Client: A phenylalanine sits on a helix of my target, just before a loop, offering a binder a flat aromatic face. The protein is SKA complex subunit 1, or a domain of it: MRGRLTLAQINTTLQALHAAAASKYKILHQNPKSMPTAVCSLYHRFQEEETKETKGEIFVVEADLKEFTQLKMDKRFHTILNVLRHCQRVREVRGGRLVRYVLC

My starting design is a nanobody: QVQLQESGGGLVQAGGSLRLSCTASGRTDDILSMGWFRQAPGKDREFVAAIRLWLGDTDNAGSVKGRFTISRDNAKNTVYLQMNSLKPEDTAVYYCAAAPTFLLRDADQYDYWGQGTQVTVSS

How do the two meet?

Consultant: That phenylalanine is the target's Phe68, numbering each chain sequentially rather than by an antibody scheme. The binder's CDR3 lays Phe102 and Leu103 against it, with Leu103 also reaching Thr69. From CDR2, Arg52 hydrogen-bonds to its backbone and to the target's Ser23. Also in CDR2, Trp54 rests on the target's Pro36, Leu55 lies against Lys26 and Ile27, and Asp57 forms a salt bridge with Lys26. Every structure and binding change here is computed, not measured. Each mutant is built on the best design so far, the working design, and compared with it.

Client: Would R52A with Q109N help or hurt the interaction?

Consultant: Hurt, by prediction. Alanine has no side-chain donor, so the binder loses Arg52's hydrogen bonds to the target's Ser23 and Phe68 backbone. Position 109, in CDR3, only grazes the target's Gln70 before and after, which makes the missing arginine the likelier cause. The starting design stays.

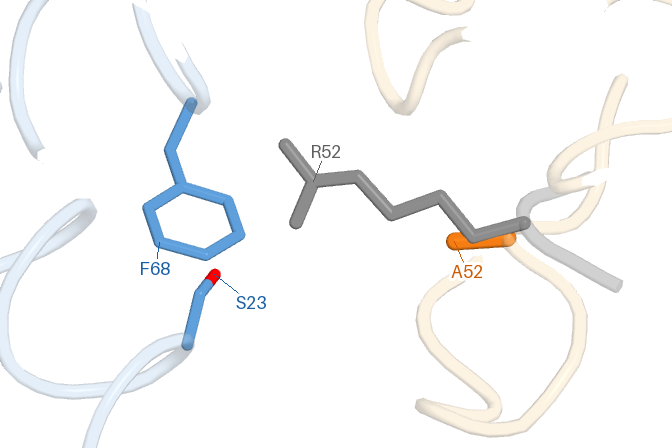
R52A beside the target's Ser23 and Phe68, with the old side chain gray, the new one orange and target residues blue. Each close-up shows one of several predicted models, with close polar atoms joined by dashes; the text follows the consensus of the predictions, so the two can differ.

Client: How does the W54M and D57N mutant stack up against the working design?

Consultant: Roughly level in predicted binding, so it is not adopted. The flexible methionine trades the target's Pro36 for Met35 and Val39, still a hydrophobic contact. Neutral Asn57 gives up the salt bridge to Lys26, and the binder's Leu55 slips off Ile27. Either these changes matter little or they offset each other.

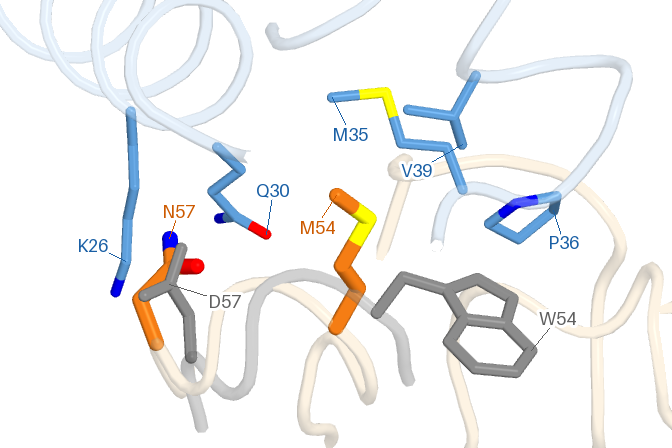
W54M and D57N with the target's Lys26, Met35, Pro36 and Val39.

Client: Explain what L55I with L103T does to binding.

Consultant: It impairs predicted binding. Ile55 spreads across the target's Ser23, Lys26, Ile27 and Phe68, but loses the backbone hydrogen bond Leu55 makes to Lys26. The smaller, polar Thr103 lets go of Phe68 and Thr69. The binder's Arg52 gains packing on Phe68 and Asp57 a bond to Ser23, yet these apparently fail to cover the losses.

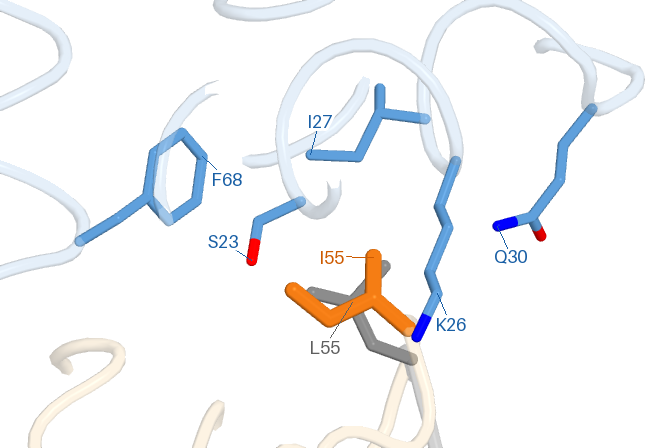
L55I with the target's Ser23, Lys26, Ile27 and Phe68.

Client: Where does the R52F and L55F mutant stand relative to the working design?

Consultant: Far behind in the predictions, with no reliable bound arrangement to inspect. Phenylalanine cannot supply Arg52's hydrogen bonds to the target's Ser23 and Phe68, and a second ring may crowd the place Leu55 fills beside Lys26 and Ile27.

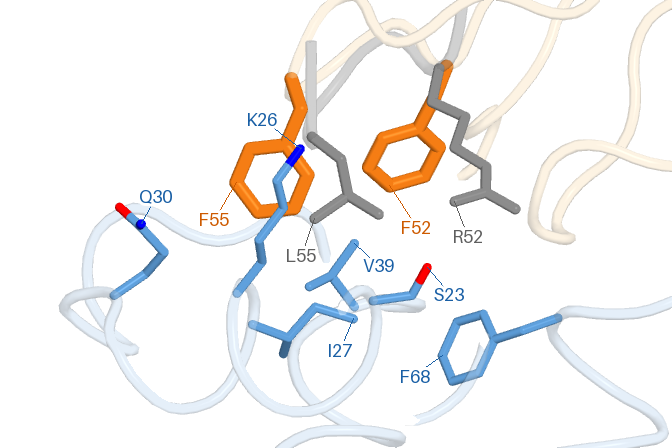
R52F and L55F near the target's Ser23, Lys26, Ile27 and Phe68.

Client: What is your opinion: does D57Q with L104Y push affinity up or down?

Consultant: Up, as modelled, and this becomes the working design. The contacts at the edited positions don't explain it. Gln57 gives up the salt bridge to the target's Lys26 and merely brushes Ser23, while CDR3 position 104 has no lasting target contact as leucine or tyrosine. Neither edit can claim the gain alone, but the salt bridge appears dispensable.

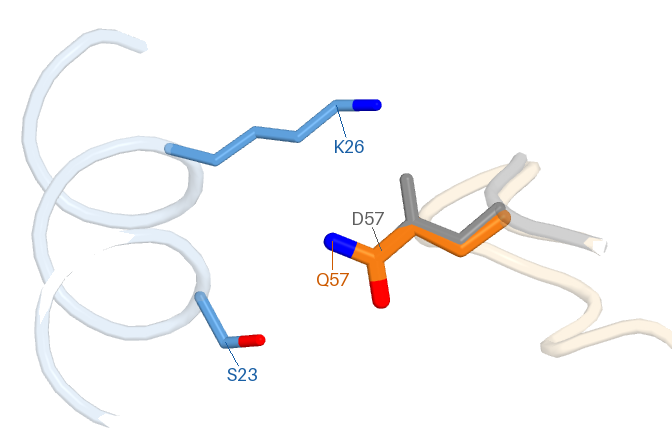
D57Q beside the target's Ser23 and Lys26.

Client: Would you expect W54L with Q109L to loosen the binder's hold?

Consultant: Yes, the predicted hold loosens greatly, and no convincing complex emerges. In the current working design, Trp54 covers the target's Ile27, Gln30, Met35, Pro36 and Val39, and Gln109 hydrogen-bonds to Gln70. Leucine offers less surface than tryptophan and lacks glutamine's amide. Since the mutant with methionine at 54 holds level, smaller size there may not be the whole explanation.

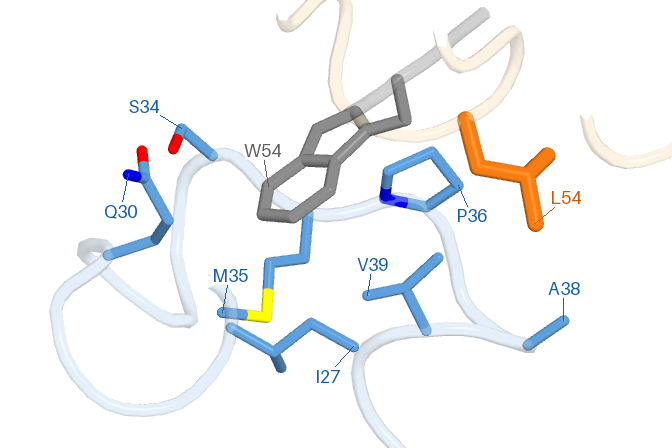
W54L among the target's Ile27, Gln30, Met35, Pro36 and Val39.

Client: Would L55Y with Q57Y help or hurt?

Consultant: Hurt, and badly, in the model, which cannot place this binder with confidence. Leu55 fits against the target's helix at Lys26 and Ile27, and Gln57 sits just by Ser23. Two large, rigid rings so close together may keep CDR2 from settling against that helix.

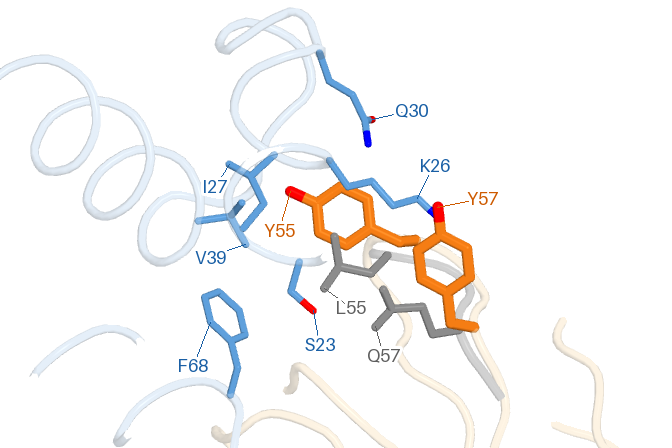
L55Y and Q57Y laid onto the earlier design's pose, near the target's Ser23, Lys26 and Ile27.

Client: How does the W54K and L103R mutant compare with the working design?

Consultant: Far behind it in computed binding, with no dependable docking. Both edits put positive charge where the binder covers largely nonpolar surface: Trp54 around the target's Met35, Pro36 and Val39, and Leu103 on Phe68 and Thr69. Burying a charge without a partner is costly, which plausibly accounts for the drop.

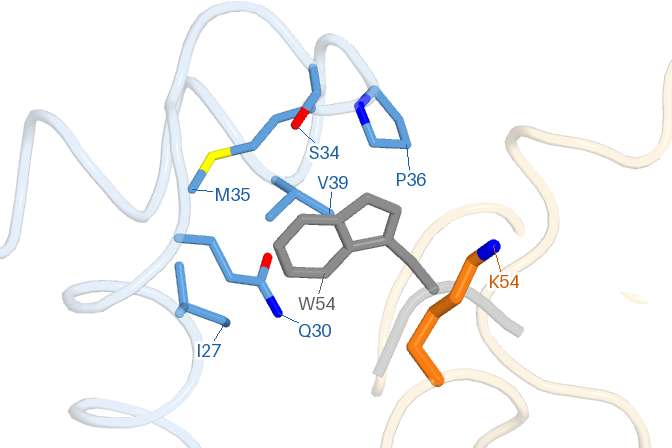
W54K near the target's Ile27, Met35, Pro36 and Val39.

Client: Explain the effect of L32V with D106N.

Consultant: Predicted binding weakens. In CDR1, Leu32 skims the target's Val39, whereas Val32 packs against Pro36. In CDR3, position 106 stays at the fringe of Gln70. The binder's Asp30 even gains a hydrogen bond to the target's Thr37 backbone, and Phe102 reaches Glu67. The contacts don't account for the decline, a reminder that adding them is no guarantee.

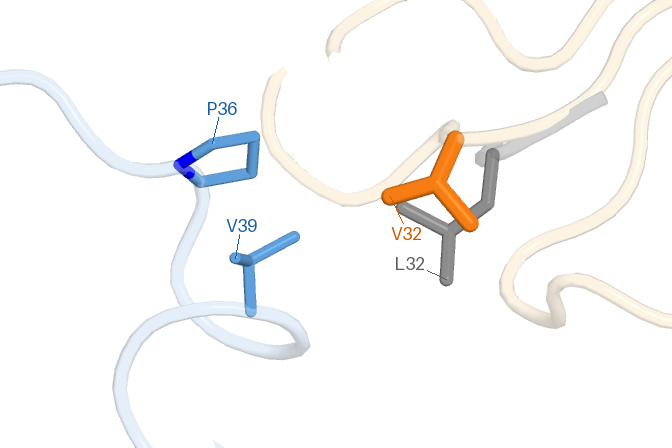
L32V beside the target's Pro36 and Val39.

Client: Please tell me where the L55Q and L103V mutant stands.

Consultant: A long way behind the working design, by prediction, and its position on the target is uncertain. Glutamine brings a polar amide to Leu55's place on the target's Ile27 and Lys26. Valine stays hydrophobic but may be too short to span Phe68 and Thr69 as Leu103 does.

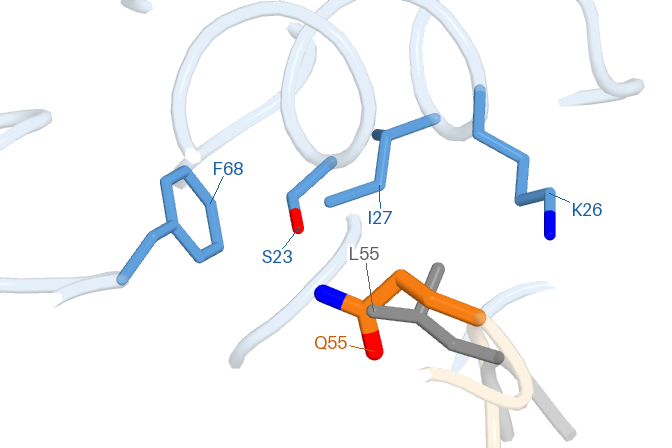
L55Q with the target's Ser23, Lys26, Ile27 and Phe68.

Client: In your view, does L32F with L55V move affinity up or down?

Consultant: Sharply down, as computed, leaving no trustworthy structure. Phe32 adds bulk where leucine only skims the target's Val39. Val55 is shorter than leucine and branches next to the backbone, which might disturb both the packing on Ile27 and the backbone bond to Lys26. Either edit could be responsible.

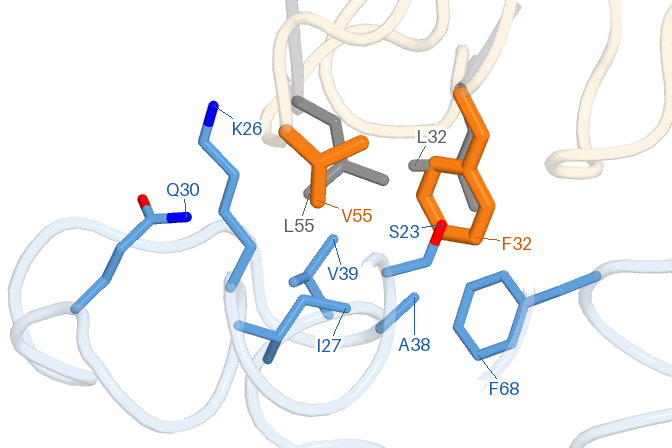
L32F and L55V near the target's Lys26, Ile27, Ala38 and Val39.

Client: Would you expect W54N with D106G to loosen the hold?

Consultant: Yes, severely, in the prediction, and no binding mode stands out. A small, polar asparagine is a poor substitute for Trp54's broad face across the target's Ile27, Met35, Pro36 and Val39. Asp106 has little contact with Gln70 to lose, though glycine could make CDR3 floppier.

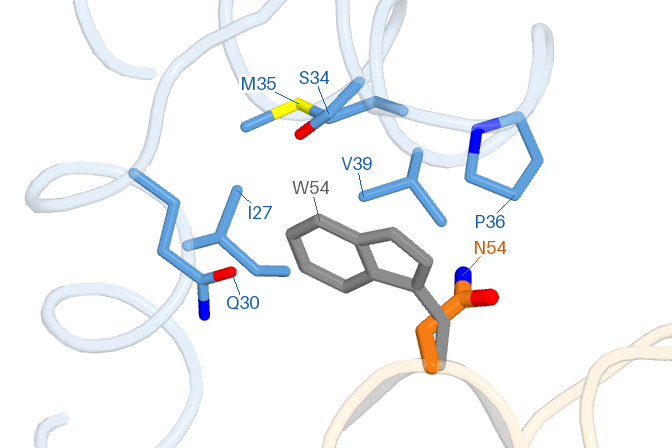
W54N laid onto the earlier design's pose, by the target's Ile27, Met35, Pro36 and Val39.

Client: Would R52S with F102I help or hurt?

Consultant: It is predicted to hurt a great deal, with no credible complex. Serine can hydrogen-bond, but is probably too short to link the target's Ser23 and Phe68 backbone as Arg52 does. Isoleucine removes the ring that Phe102 sets against Phe68. Both edits thus alter the binder's grip on the same target residue.

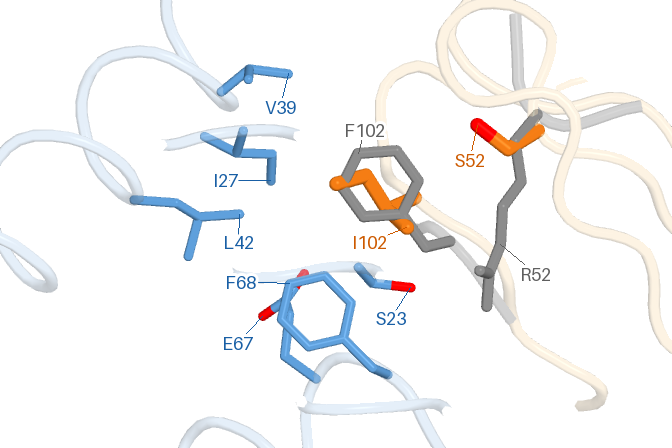
R52S and F102I near the target's Ser23, Val39, Glu67 and Phe68.

Client: How does the D106L and Q109N mutant stack up?

Consultant: Ahead in predicted binding, so it becomes the working design. Where Asp106 hardly meets the target's Gln70, Leu106 packs against it. Asn109 keeps the hydrogen bond to Gln70 with a shorter amide, and the binder's Leu103 now reaches that residue too. A glutamine has a nonpolar stem and a polar tip, and this combination seems to suit both, though the two edits' shares are unknown.

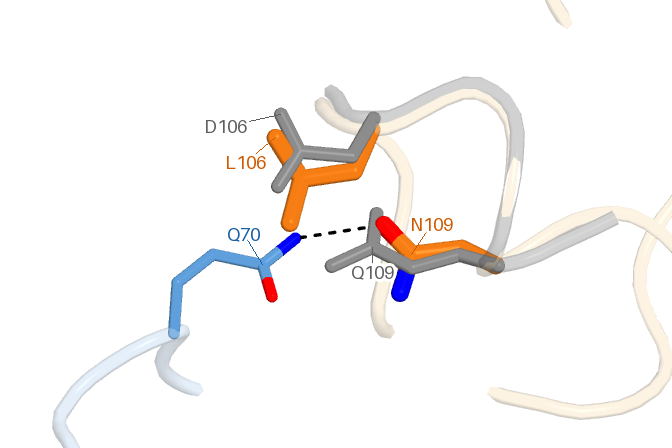
D106L and Q109N around the target's Gln70.

Client: Explain what L55V with L103F does to binding.

Consultant: It greatly impairs modelled binding, and the binder finds no well-defined seat. Valine again shortens the side chain facing the target's Lys26 and Ile27. Leu103 now fits along Phe68, Thr69 and Gln70, where a rigid ring may be too bulky. Hydrophobic character alone seems insufficient for at least one of these positions.

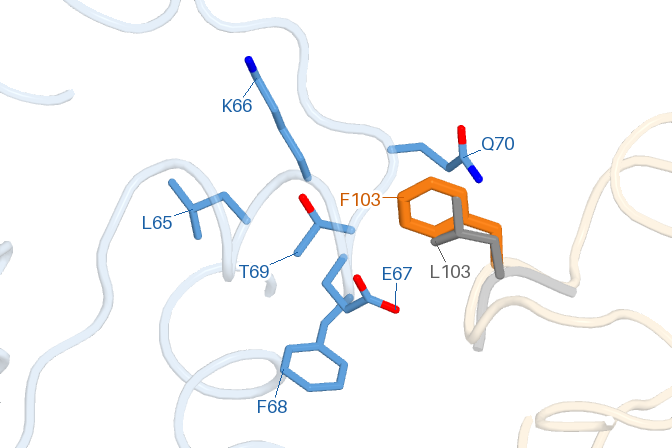
L103F beside the target's Lys66, Glu67, Phe68, Thr69 and Gln70.

Client: Where does the R52K and L103I mutant stand against the working design?

Consultant: Far behind, the model predicts, mild as the edits look. Lys52 keeps the bond to the target's Ser23 but loses the one to Phe68's backbone, probably because a single amine cannot bridge like arginine's forked tip. Ile103 retains leucine's partners. Elsewhere, the binder's Leu55 gains Ser23, but Phe102 leaves the target's Val39 and Asn109 loses its bond to Gln70.

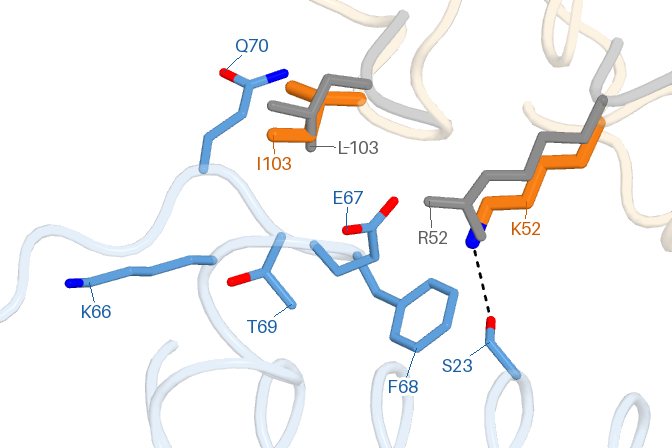
R52K and L103I with the target's Ser23, Phe68, Thr69 and Gln70.

Client: I'd welcome your opinion on whether D29E with Y104N pushes affinity up or down.

Consultant: Down, according to the predictions. CDR1 position 29 only grazes the target's Pro36 with either acid. Tyr104 lightly touches Gln70 in the working design, while Asn104 makes no lasting contact, and the binder's Asn109 loses its bond to Gln70. The tyrosine may help hold CDR3 in shape, although that is an inference.

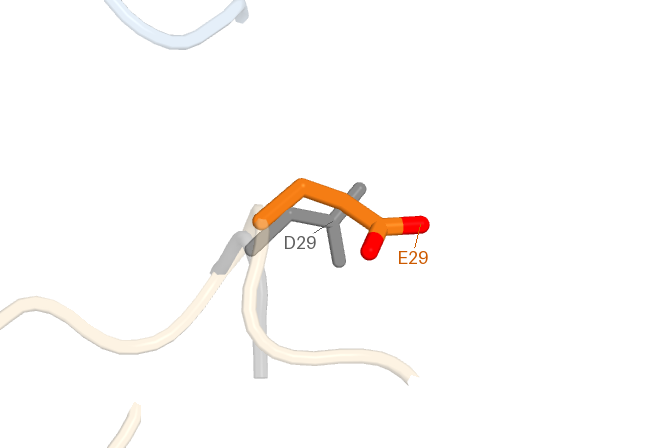
D29E, with no target residue close enough to be drawn.

Client: Would you expect Q57I with L103H to loosen the hold?

Consultant: Yes, the computed hold is much looser. Gln57 hydrogen-bonds to the target's Ser23 in this working design; isoleucine cannot, and leans on Lys26 instead. His103 swaps packing along Phe68, Thr69 and Gln70 for hydrogen bonds to the backbone of Lys66 and Thr69. Despite new packing by the binder's Leu55 and Phe102, Arg52 loses the Phe68 backbone and Trp54 loses Gln30 and Met35, suggesting that the whole interface shifts.

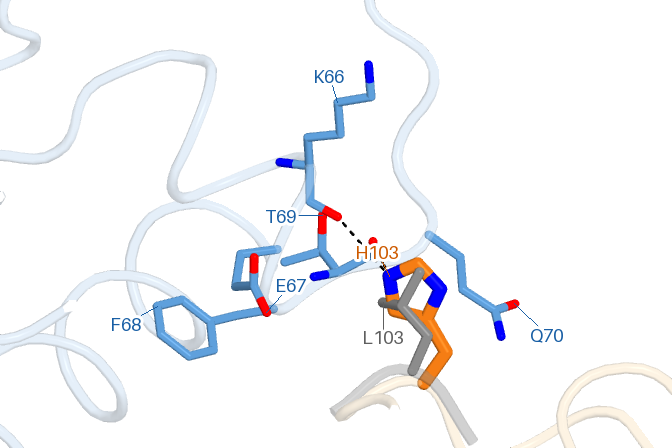
L103H with the target's Lys66, Phe68, Thr69 and Gln70.

Client: Would Y104R with L106K help or hurt?

Consultant: Hurt, by a wide predicted margin. Arg104 brushes the target's Gln70 much as tyrosine does, but Lys106 gives up leucine's packing there. The binder's Leu103 and Asn109 also lose Gln70, and Phe102 trades Val39 for Glu67. Two nearby positive charges may unsettle the CDR3 cluster around that glutamine.

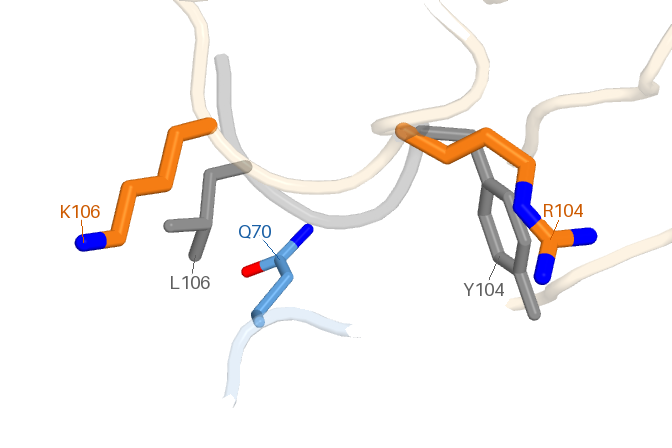
Y104R and L106K beside the target's Gln70.

Client: Which design comes out best overall?

Consultant: The one carrying D57Q, L104Y, D106L and Q109N. It is predicted to bind better than the start, with moderate confidence in its modelled interface. Its sequence is: QVQLQESGGGLVQAGGSLRLSCTASGRTDDILSMGWFRQAPGKDREFVAAIRLWLGQTDNAGSVKGRFTISRDNAKNTVYLQMNSLKPEDTAVYYCAAAPTFLYRLADNYDYWGQGTQVTVSS

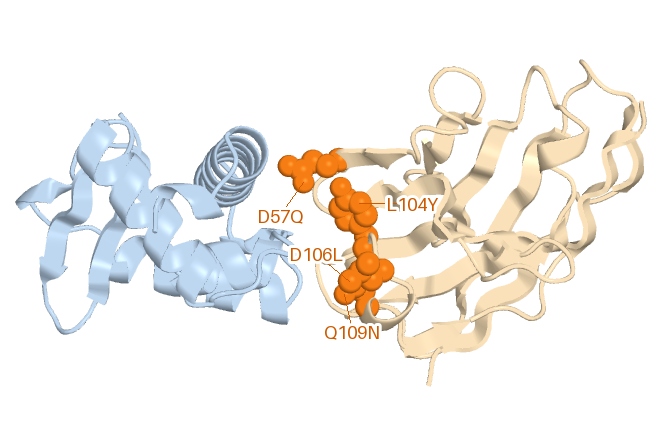
The whole final complex, target pale blue and binder pale orange, with side chains that differ from the start as orange spheres.

Client: So what does this target want from a binder?

Consultant: Every edit comes paired with another, so single-position lessons are inferences. Around the target's Phe68, the predictions favor the binder's Arg52, bridging that residue's backbone and Ser23, an aromatic Phe102 packing on Phe68 and Val39, and Leu103 along Phe68, Thr69 and Gln70.

In CDR2, they favor a large hydrophobic residue at 54 over the target's Met35, Pro36 and Val39: tryptophan, with methionine possibly tolerated. Leu55 suits Lys26 and Ile27, and neutral Gln57 can bond to Ser23, with no apparent need for a salt bridge to Lys26. For the target's Gln70, they favor nonpolar packing from Leu106 and an amide at 109, with Tyr104 alongside.

They argue against replacing Arg52, Leu55 or Leu103, even with close relatives, since every mutant that does so falls behind. They also disfavor small polar or charged residues at 54, bulky rings at 55, and added positive charge in the CDR3 stretch facing Phe68 and Gln70.